# Designing an antibody against a GntR family regulator

The target is a GntR family transcriptional regulator from Gammaproteobacteria, possibly just one domain of it.

Target sequence: MSNFGLQQNTSVPLYRQLKDKILSDISSGKLAEGEKIPTEIELSELYNISRITVRNAVKELVAEGYMVKKQGKGTFVCLPKI

The site spans helices carrying E40, I41, E45, R51, I52, R55 and K59, along with neighboring loops and strands. The binder is an antibody Fv.

Starting sequence: VH: QVQLQESGPGLVKPSETLSLTCTVSGGSISSRYYEWGWIRQPPGKGLEWIGSILSSGNTNYNPSLKSRVTISVDTSKNQFSLKMNSMTAADTAVYYCARDLLYYDYDSDDDTGDAFGYWGQGTLVTVSS VL: QSALTQPPSVSGAPGQRVAISCTGSSANIDDDNPVHWYQQLPRTAPKLLIYGNDRRPSGVPDRFSGSQSGTSASLVITGLQPEDEADYFCQSVDVSLEAVVFGTGTKVTVL

Predicted complex (target, then binder):
């Protein structure tokens, strides 16, 4: 896995592209509810983007209810209750 | 024990390119766990982050400097480098290289590597017209 | 212009307590975006003093402590010593700018 699916020269910022990719993986079931997300540095390496870009995407996913951070344990997929 | 040392010219003419190298000893620049940064400080002023690089070559730059900055890594020499184009008098500063703090060095798996735990001694770069 | 604001200076007599504020925004200081502190002695490189809001690296005396609340952070020095006279900088990540940001700096003077 690389940033093969992320494109540097588009009008869509990299953090948004990563966010959309993760949402697609959640929607398709590739990332299940309760599943632990790779760490910030692992995602940075996987997608070949800065750690701060990863944090930006993850922070938005947490704010939107798709993830929960558990201090000392990691970040986990959750589904928003609508 | 990791140590960092900046090297390069102390004097740069206006409009020319600054080229600095940071030599890493007591540790490997190839480690996936560390981010390597350049920070500068104009005399008597505060600290300004210039940019950072992972051993993979993945970079992140200060938006205010991005158009004229390039950071690269040379794993065979255990070094990383800064090039800054179009130098002006406002770029006169002490330039530091640094390594971030990751959880391995401080026994914390929850801290991100945003803090700079190891710094070079700094090198003064003067831009003289 | 600076994303993190600190008072330009604070002072105290030996043995006193001083506090240094670092004021930011939700983009750079919050529960998920920790603040780090550096001590810079005259003519030396910065030294990491506090990381992750409140953690001390090995070798940093316990008279240095940090905290974070809302969009602000604080460094407290108790039992102020003459050798604590230095510049102090806070630092975080601004996720909106996707950049490392440093505070404006505070000079601590020991009277």
């Amino acid at each position: 896995m690389s940033n093969f699916g992320l494109q540097q020269n588009t009008s869509v910022p990299l953090y948004r592209q990563l966010k959309d990719k993760i949402l697609s993986d959640i929607s398709s079931g590739k990332l299940a509810e309760g599943e632990k997300i790779p760490t910030e540095i692992e995602l940075s390496e996987l997608y070949n983007i800065s750690r701060i870009t990863v944090r930006n995407a993850v922070k938005e996913l947490v704010a939107e209810g798709y993830m929960v951070k558990k201090q000392g344990k990691g970040t986990f997929v959750c589904l928003p209750k609508i | 024990q990791v140590q960092l040392q900046e090297s390069g010219p102390g004097l740069v003419k206006p409009s020319e390119t600054l080229s600095l190298t940071c030599t890493v000893s007591g540790g490997s620049i190839s480690s996936r766990y560390y981010e390597w940064g350049w920070i500068r400080q104009p005399p008597g002023k505060g600290l300004e982050w210039i940019g950072s690089i992972l051993s993979s070559g993945n970079t992140n730059y200060n938006p205010s400097l991005k158009s004229r900055v390039t950071i690269s890594v040379d794993t065979s020499k255990n070094q990383f480098s800064l090039k800054m184009n179009s130098m002006t008098a406002a770029d006169t500063a002490v330039y530091y290289c640094a390594r971030d703090l990751l959880y391995y060095d401080y026994d914390s798996d929850d801290d991100t590597g945003d803090a700079f735990g190891y710094w070079g001694q700094g090198t003064l770069v003067t831009v003289s017209s | 212009q600076s994303a993190l604001t600190q008072p330009p200076s604070v002072s105290g007599a030996p043995g006193q307590r001083v506090a240094i504020s670092c004021t930011g925004s939700s983009a750079n200081i919050d529960d998920d975006n920790p603040v780090h502190w550096y001590q810079q002695l005259p003519r030396t490189a910065p030294k990491l003093l506090i990381y992750g809001n409140d953690r001390r690296p090995s070798g940093v005396p316990d008279r240095f402590s940090g905290s974070q609340s809302g969009t602000s952070a604080s460094l407290v020095i108790t039992g102020l010593q003459p050798e604590d006279e230095a510049d102090y900088f806070c630092q975080s990540v601004d996720v909106s700018l996707e950049a490392v940001v440093f505070g404006t700096g505070t000079k601590v003077t020991v009277l």

Binder residues carry H: (heavy) or L: (light) and are numbered sequentially along each chain; target residues have no prefix. Each design mutates the incumbent, the best design so far. All structures and binding effects here are model predictions, so experiments might show something different.

## Design 1

Would H:Y33W + H:S56D hurt binding?

Prediction: Yes, it should hurt. H:Y33 in CDR-H1 only grazes I41, and H:S56 in CDR-H2 has no stable contact. The mutant cannot be placed confidently, leaving the cause unclear.

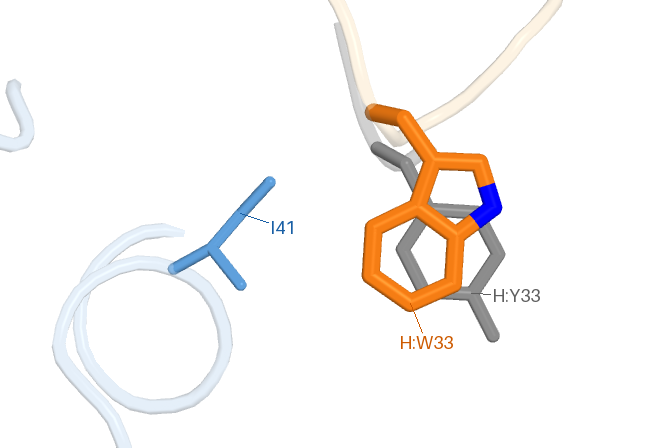
H:Y33W near I41, with the old side chain gray, the new one orange and the target blue. Throughout, dashed lines are the polar contacts of just the one model drawn; some don't hold up in repeat predictions, and the text doesn't count them.

## Design 2

How would H:D111Y + H:T112V change the interaction?

Prediction: It would strengthen it greatly. Neither original CDR-H3 residue has a stable contact. H:Y111 now packs against I41, plausibly a better partner for a ring than for a carboxylate, while H:V112 stays unengaged. The pose shifts, adding hydrogen bonds from H:R32 to N48 and the E45 backbone, and from the H:Y33 backbone to R51. Both mutations enter the incumbent.

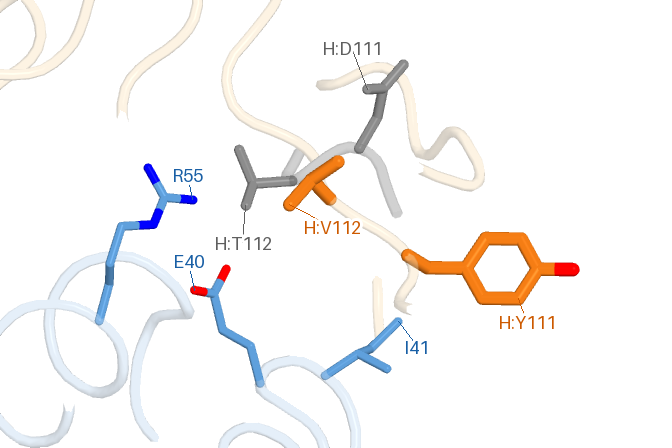
H:D111Y + H:T112V near E40, I41 and R55, with the old binder laid onto the new pose.

## Design 3

Is the H:Y111F + L:N33F version a better binder than the incumbent?

Prediction: No, it is far poorer. Without its hydroxyl, H:F111 leaves I41 and merely brushes E40. In CDR-L1, L:F33 trades a hydrogen bond to R55 for packing against R55 and K59. Either polar group may matter. Both new H:R32 hydrogen bonds also disappear.

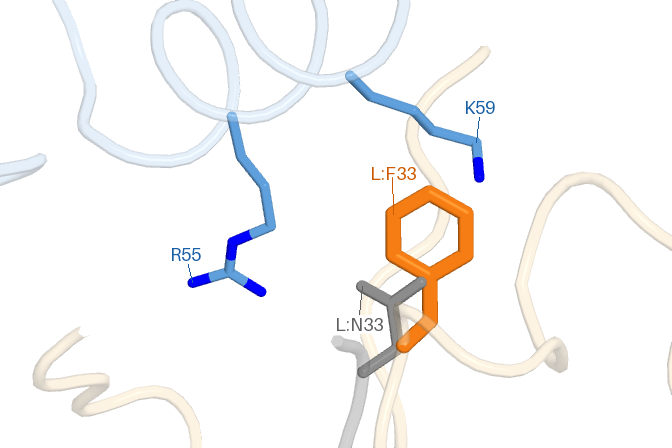
L:N33F beside R55 and K59.

## Design 4

Would H:D110E + L:S96T weaken the binder's hold?

Prediction: Yes, it is expected to. The longer H:E110 keeps a hydrogen bond to the E40 backbone but loses one to T39, suggesting that aspartate's reach fits better. L:T96 gives up a faint contact with N56.

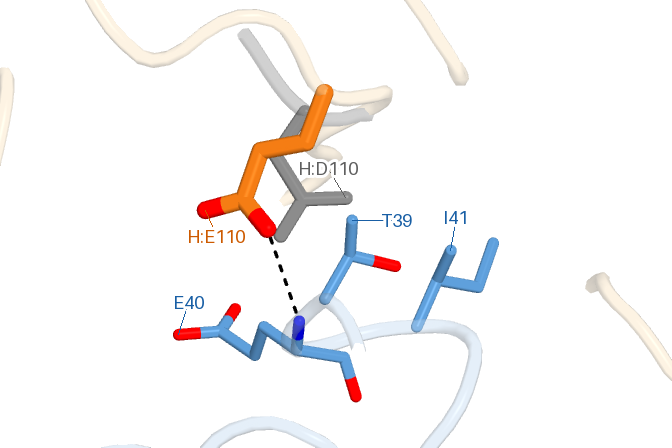
H:D110E beside T39, E40 and I41.

## Design 5

What would H:L54Y + L:D32E do to the interaction?

Prediction: They would weaken it. L:E32 preserves the salt bridge to K69, but H:Y54 packs against S50 instead of I49. Losing the leucine's hydrophobic partner is a possible cause.

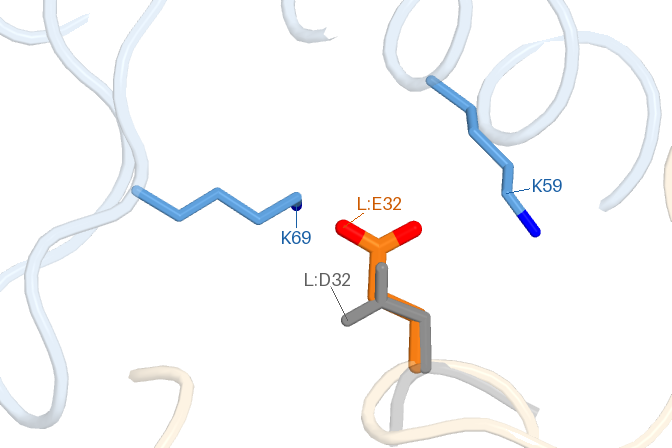
L:D32E with K59 and K69.

## Design 6

Does H:L102F + H:D107Y make a better binder than the incumbent?

Prediction: No, a poorer one. H:F102 still rests against I41 and R51, and H:Y107 keeps the backbone hydrogen bond to G72. These contacts do not explain the decline, though elsewhere H:E35 loses its packing against R51 and H:R32 its hydrogen bonds.

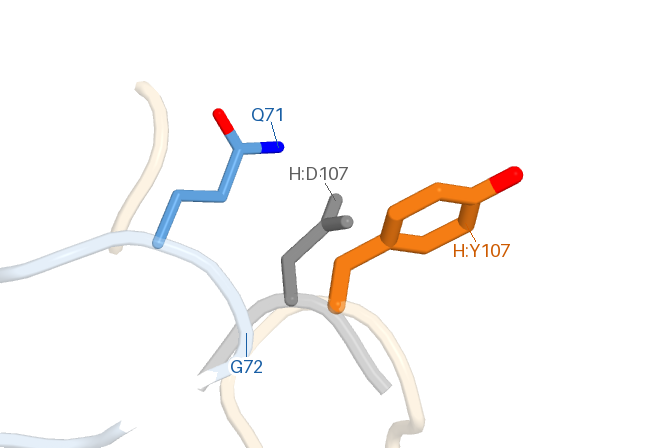
H:D107Y near Q71 and G72.

## Design 7

Would H:D107E + L:N33L harm binding?

Prediction: Yes, it should. H:E107 adds packing and a hydrogen bond with Q71, but L:L33 cannot hydrogen-bond to R55. As in design 3, losing that polar link may contribute.

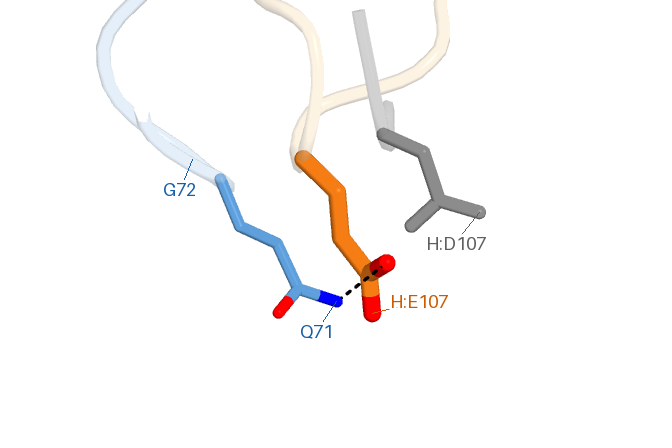
H:D107E near Q71 and G72.

## Design 8

How would H:Y33F + H:L54Y affect the interaction?

Prediction: It would become weaker. H:F33 still packs against I41 and E45 but lacks the hydroxyl that bonds to E45. H:Y54 again exchanges I49 for S50. Either loss could be responsible.

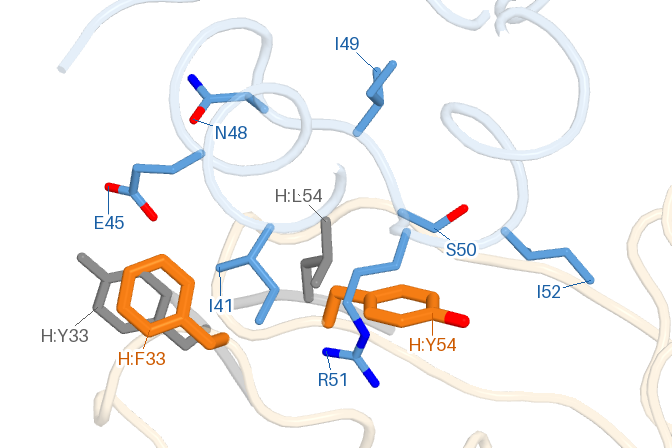
H:Y33F + H:L54Y around I41, E45, I49, S50 and R51.

## Design 9

Does the H:S56D + H:D100F version outperform the incumbent?

Prediction: No, it binds far more poorly. Phenylalanine removes the H:D100 salt bridge to R51 and finds no lasting contact, while H:D56 loosens the packing against N48. The lost charge pair is the likelier cause.

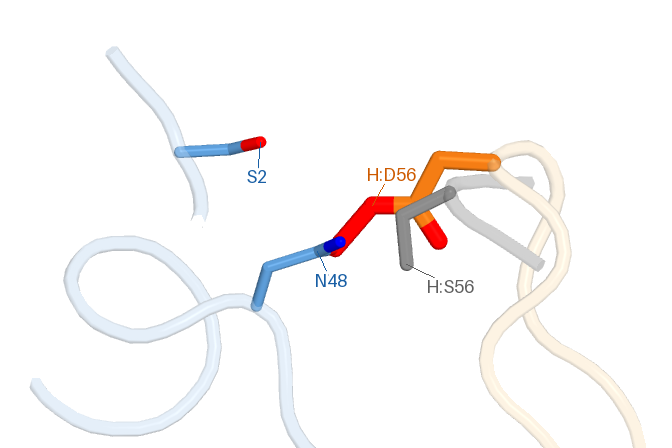
H:S56D near S2 and N48.

## Design 10

Would H:G57A + H:D110I hurt binding?

Prediction: Yes, badly. H:A57 loses a faint contact with Q8. H:I110 loses all of the aspartate's contacts with T39 and E40, probably because a hydrocarbon side chain cannot accept hydrogen bonds.

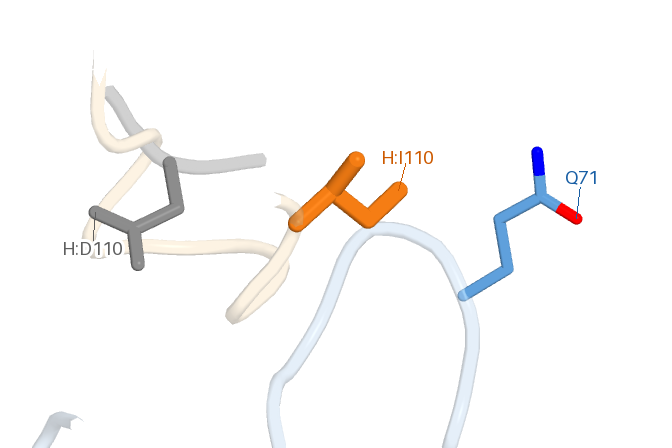
H:D110I with Q71, the old binder laid onto the new pose.

## Design 11

How would H:N60G + L:V93D change the interaction?

Prediction: It would weaken it greatly. H:G60 cannot keep the hydrogen bond to S50. In CDR-L3, L:D93 gains a salt bridge to R55 but puts a charge against hydrophobic I52, which may cost more than the bridge returns.

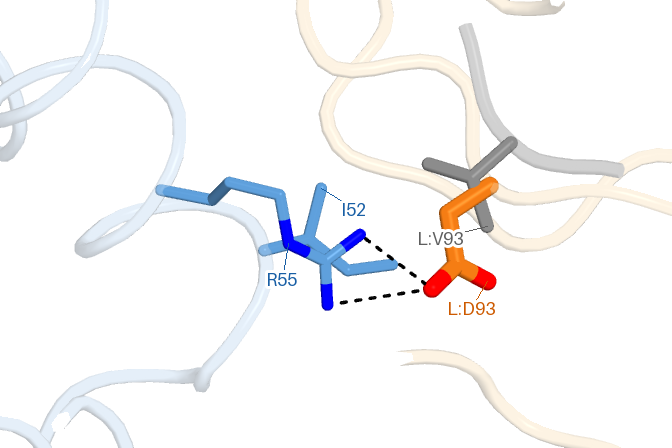
L:V93D beside I52 and R55.

## Design 12

Is the H:L54M + L:D30E version better than the incumbent?

Prediction: No, they are on par. Flexible H:M54 keeps the I49 packing and adds S50, while L:E30 keeps the salt bridge to K59. Both seem to preserve the needed chemistry, but neither is carried forward.

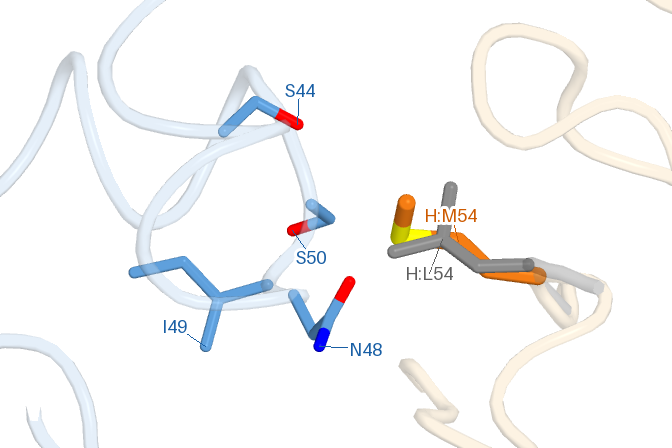
H:L54M among S44, N48, I49 and S50.

## Design 13

Would H:E35G + H:D100Q loosen the binder's hold?

Prediction: Yes, severely. Both original acids form salt bridges with R51, and H:E35 also hydrogen-bonds to its backbone. Without them no reliable pose emerges, suggesting that R51 anchors the interface.

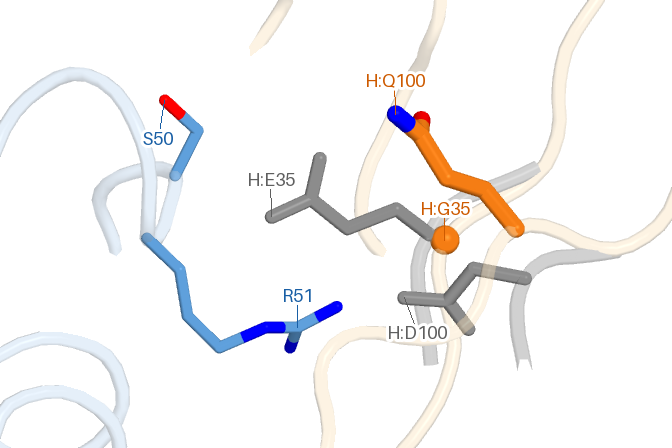
H:E35G + H:D100Q near S50 and R51, with the variant laid onto the earlier pose.

## Design 14

What would H:R32L + H:D110N do to binding?

Prediction: They would weaken it. H:L32 loses the arginine's salt bridge to E45 and both hydrogen bonds. H:N110 only skims T39, E40 and I41, hinting that aspartate's size is insufficient without its carboxylate.

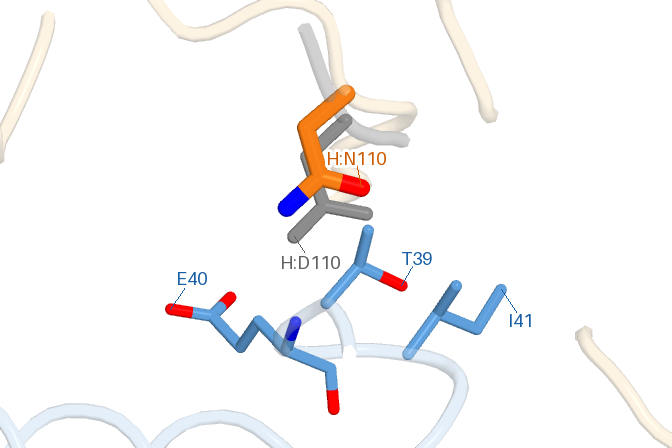
H:D110N beside T39, E40 and I41.

## Design 15

Does H:T59I + H:N60D yield a better binder than the incumbent?

Prediction: No, a much poorer one. H:D60 still hydrogen-bonds to S50, but H:I59 loses both of the threonine's hydrogen bonds to Q8. The missing hydroxyl may be responsible, though the added charge could also matter.

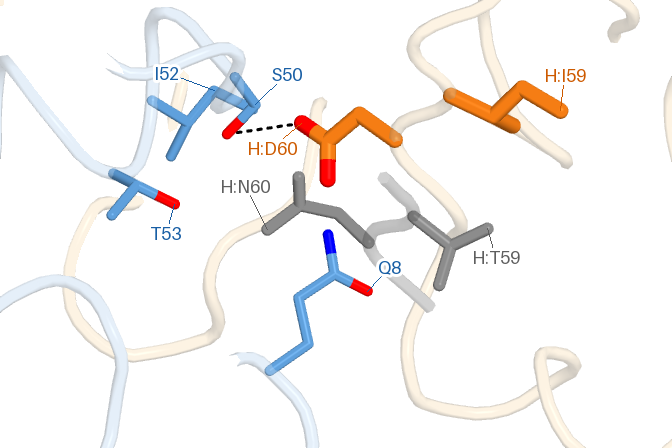
H:T59I + H:N60D with Q8, S50, I52 and T53.

## Design 16

Would H:R32K + H:E35Q hurt binding?

Prediction: Yes, it is expected to. H:K32 retains the E45 salt bridge but not the hydrogen bonds made by arginine's broader head. Neutral H:Q35 loses the salt bridge to R51 and hardly reaches it.

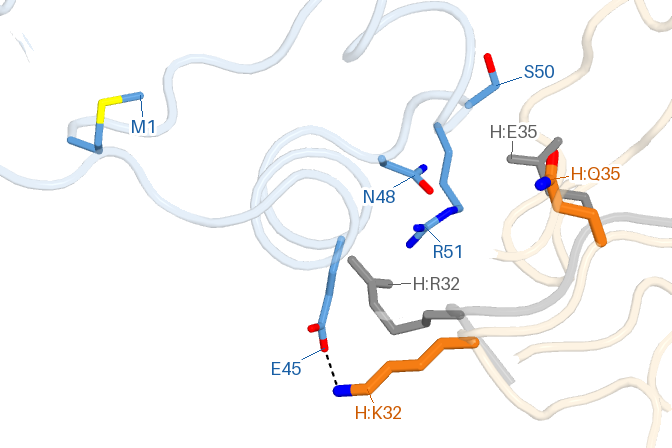
H:R32K + H:E35Q around E45, N48, S50 and R51.

## Design 17

How would H:D107M + H:S108K change the interaction?

Prediction: It would strengthen it. H:M107 keeps the backbone bond to G72 and adds packing against Q71, while H:K108, like the serine, only grazes G74. A flexible, uncharged side chain may suit Q71, but glutamate also packed there in design 7, and neither mutation is tested alone. Both enter the incumbent.

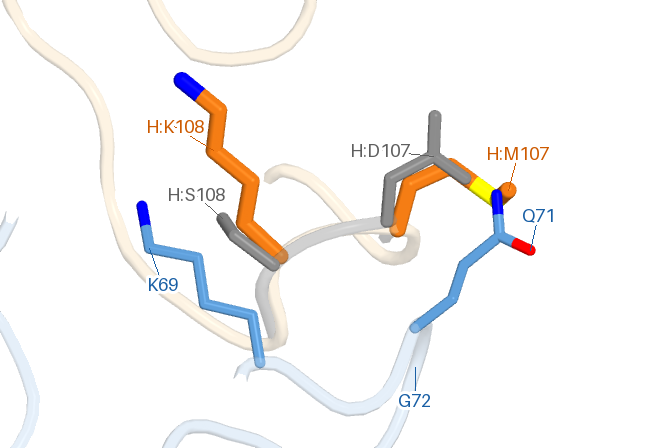
H:D107M + H:S108K near K69, Q71 and G72.

## What this target wants

The best design is design 17, carrying H:D107M + H:S108K + H:D111Y + H:T112V. It is predicted to bind far better than the start, with moderate confidence in its interface.

Final sequence: VH: QVQLQESGPGLVKPSETLSLTCTVSGGSISSRYYEWGWIRQPPGKGLEWIGSILSSGNTNYNPSLKSRVTISVDTSKNQFSLKMNSMTAADTAVYYCARDLLYYDYMKDDYVGDAFGYWGQGTLVTVSS VL: QSALTQPPSVSGAPGQRVAISCTGSSANIDDDNPVHWYQQLPRTAPKLLIYGNDRRPSGVPDRFSGSQSGTSASLVITGLQPEDEADYFCQSVDVSLEAVVFGTGTKVTVL

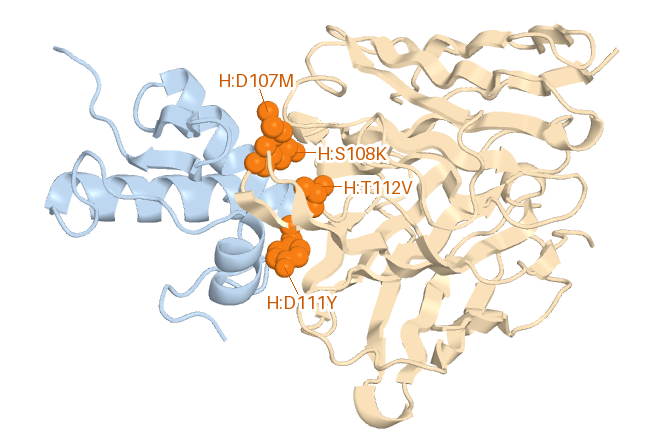
The final complex, with the target pale blue, the binder pale orange and the changed side chains as orange spheres.

The predictions favor acids facing the target's basic residues: H:E35 and H:D100 at R51, H:D114 at R55, H:D109 at K36, L:D30 (or glutamate) at K59 and L:D32 at K69. They favor tyrosines at H:33 and H:111 against I41, leucine or methionine at H:54 against I49, valine at L:93 against I52, and methionine at H:107 beside Q71.

Hydrogen bonds appear to need precise side chains: H:D110 at T39 and E40, H:T59 at Q8, L:N33 at R55, and H:R32 at E45 and N48. The H:R32 bonds vanish in most weaker designs, even after distant mutations, so they may reflect the overall fit.

The predictions argue against neutralizing the acids at R51, replacing hydrogen-bonding side chains with hydrophobic ones, and placing tyrosine at H:54 or a charge against I52. Because the mutations come in pairs, each single-position preference remains an inference.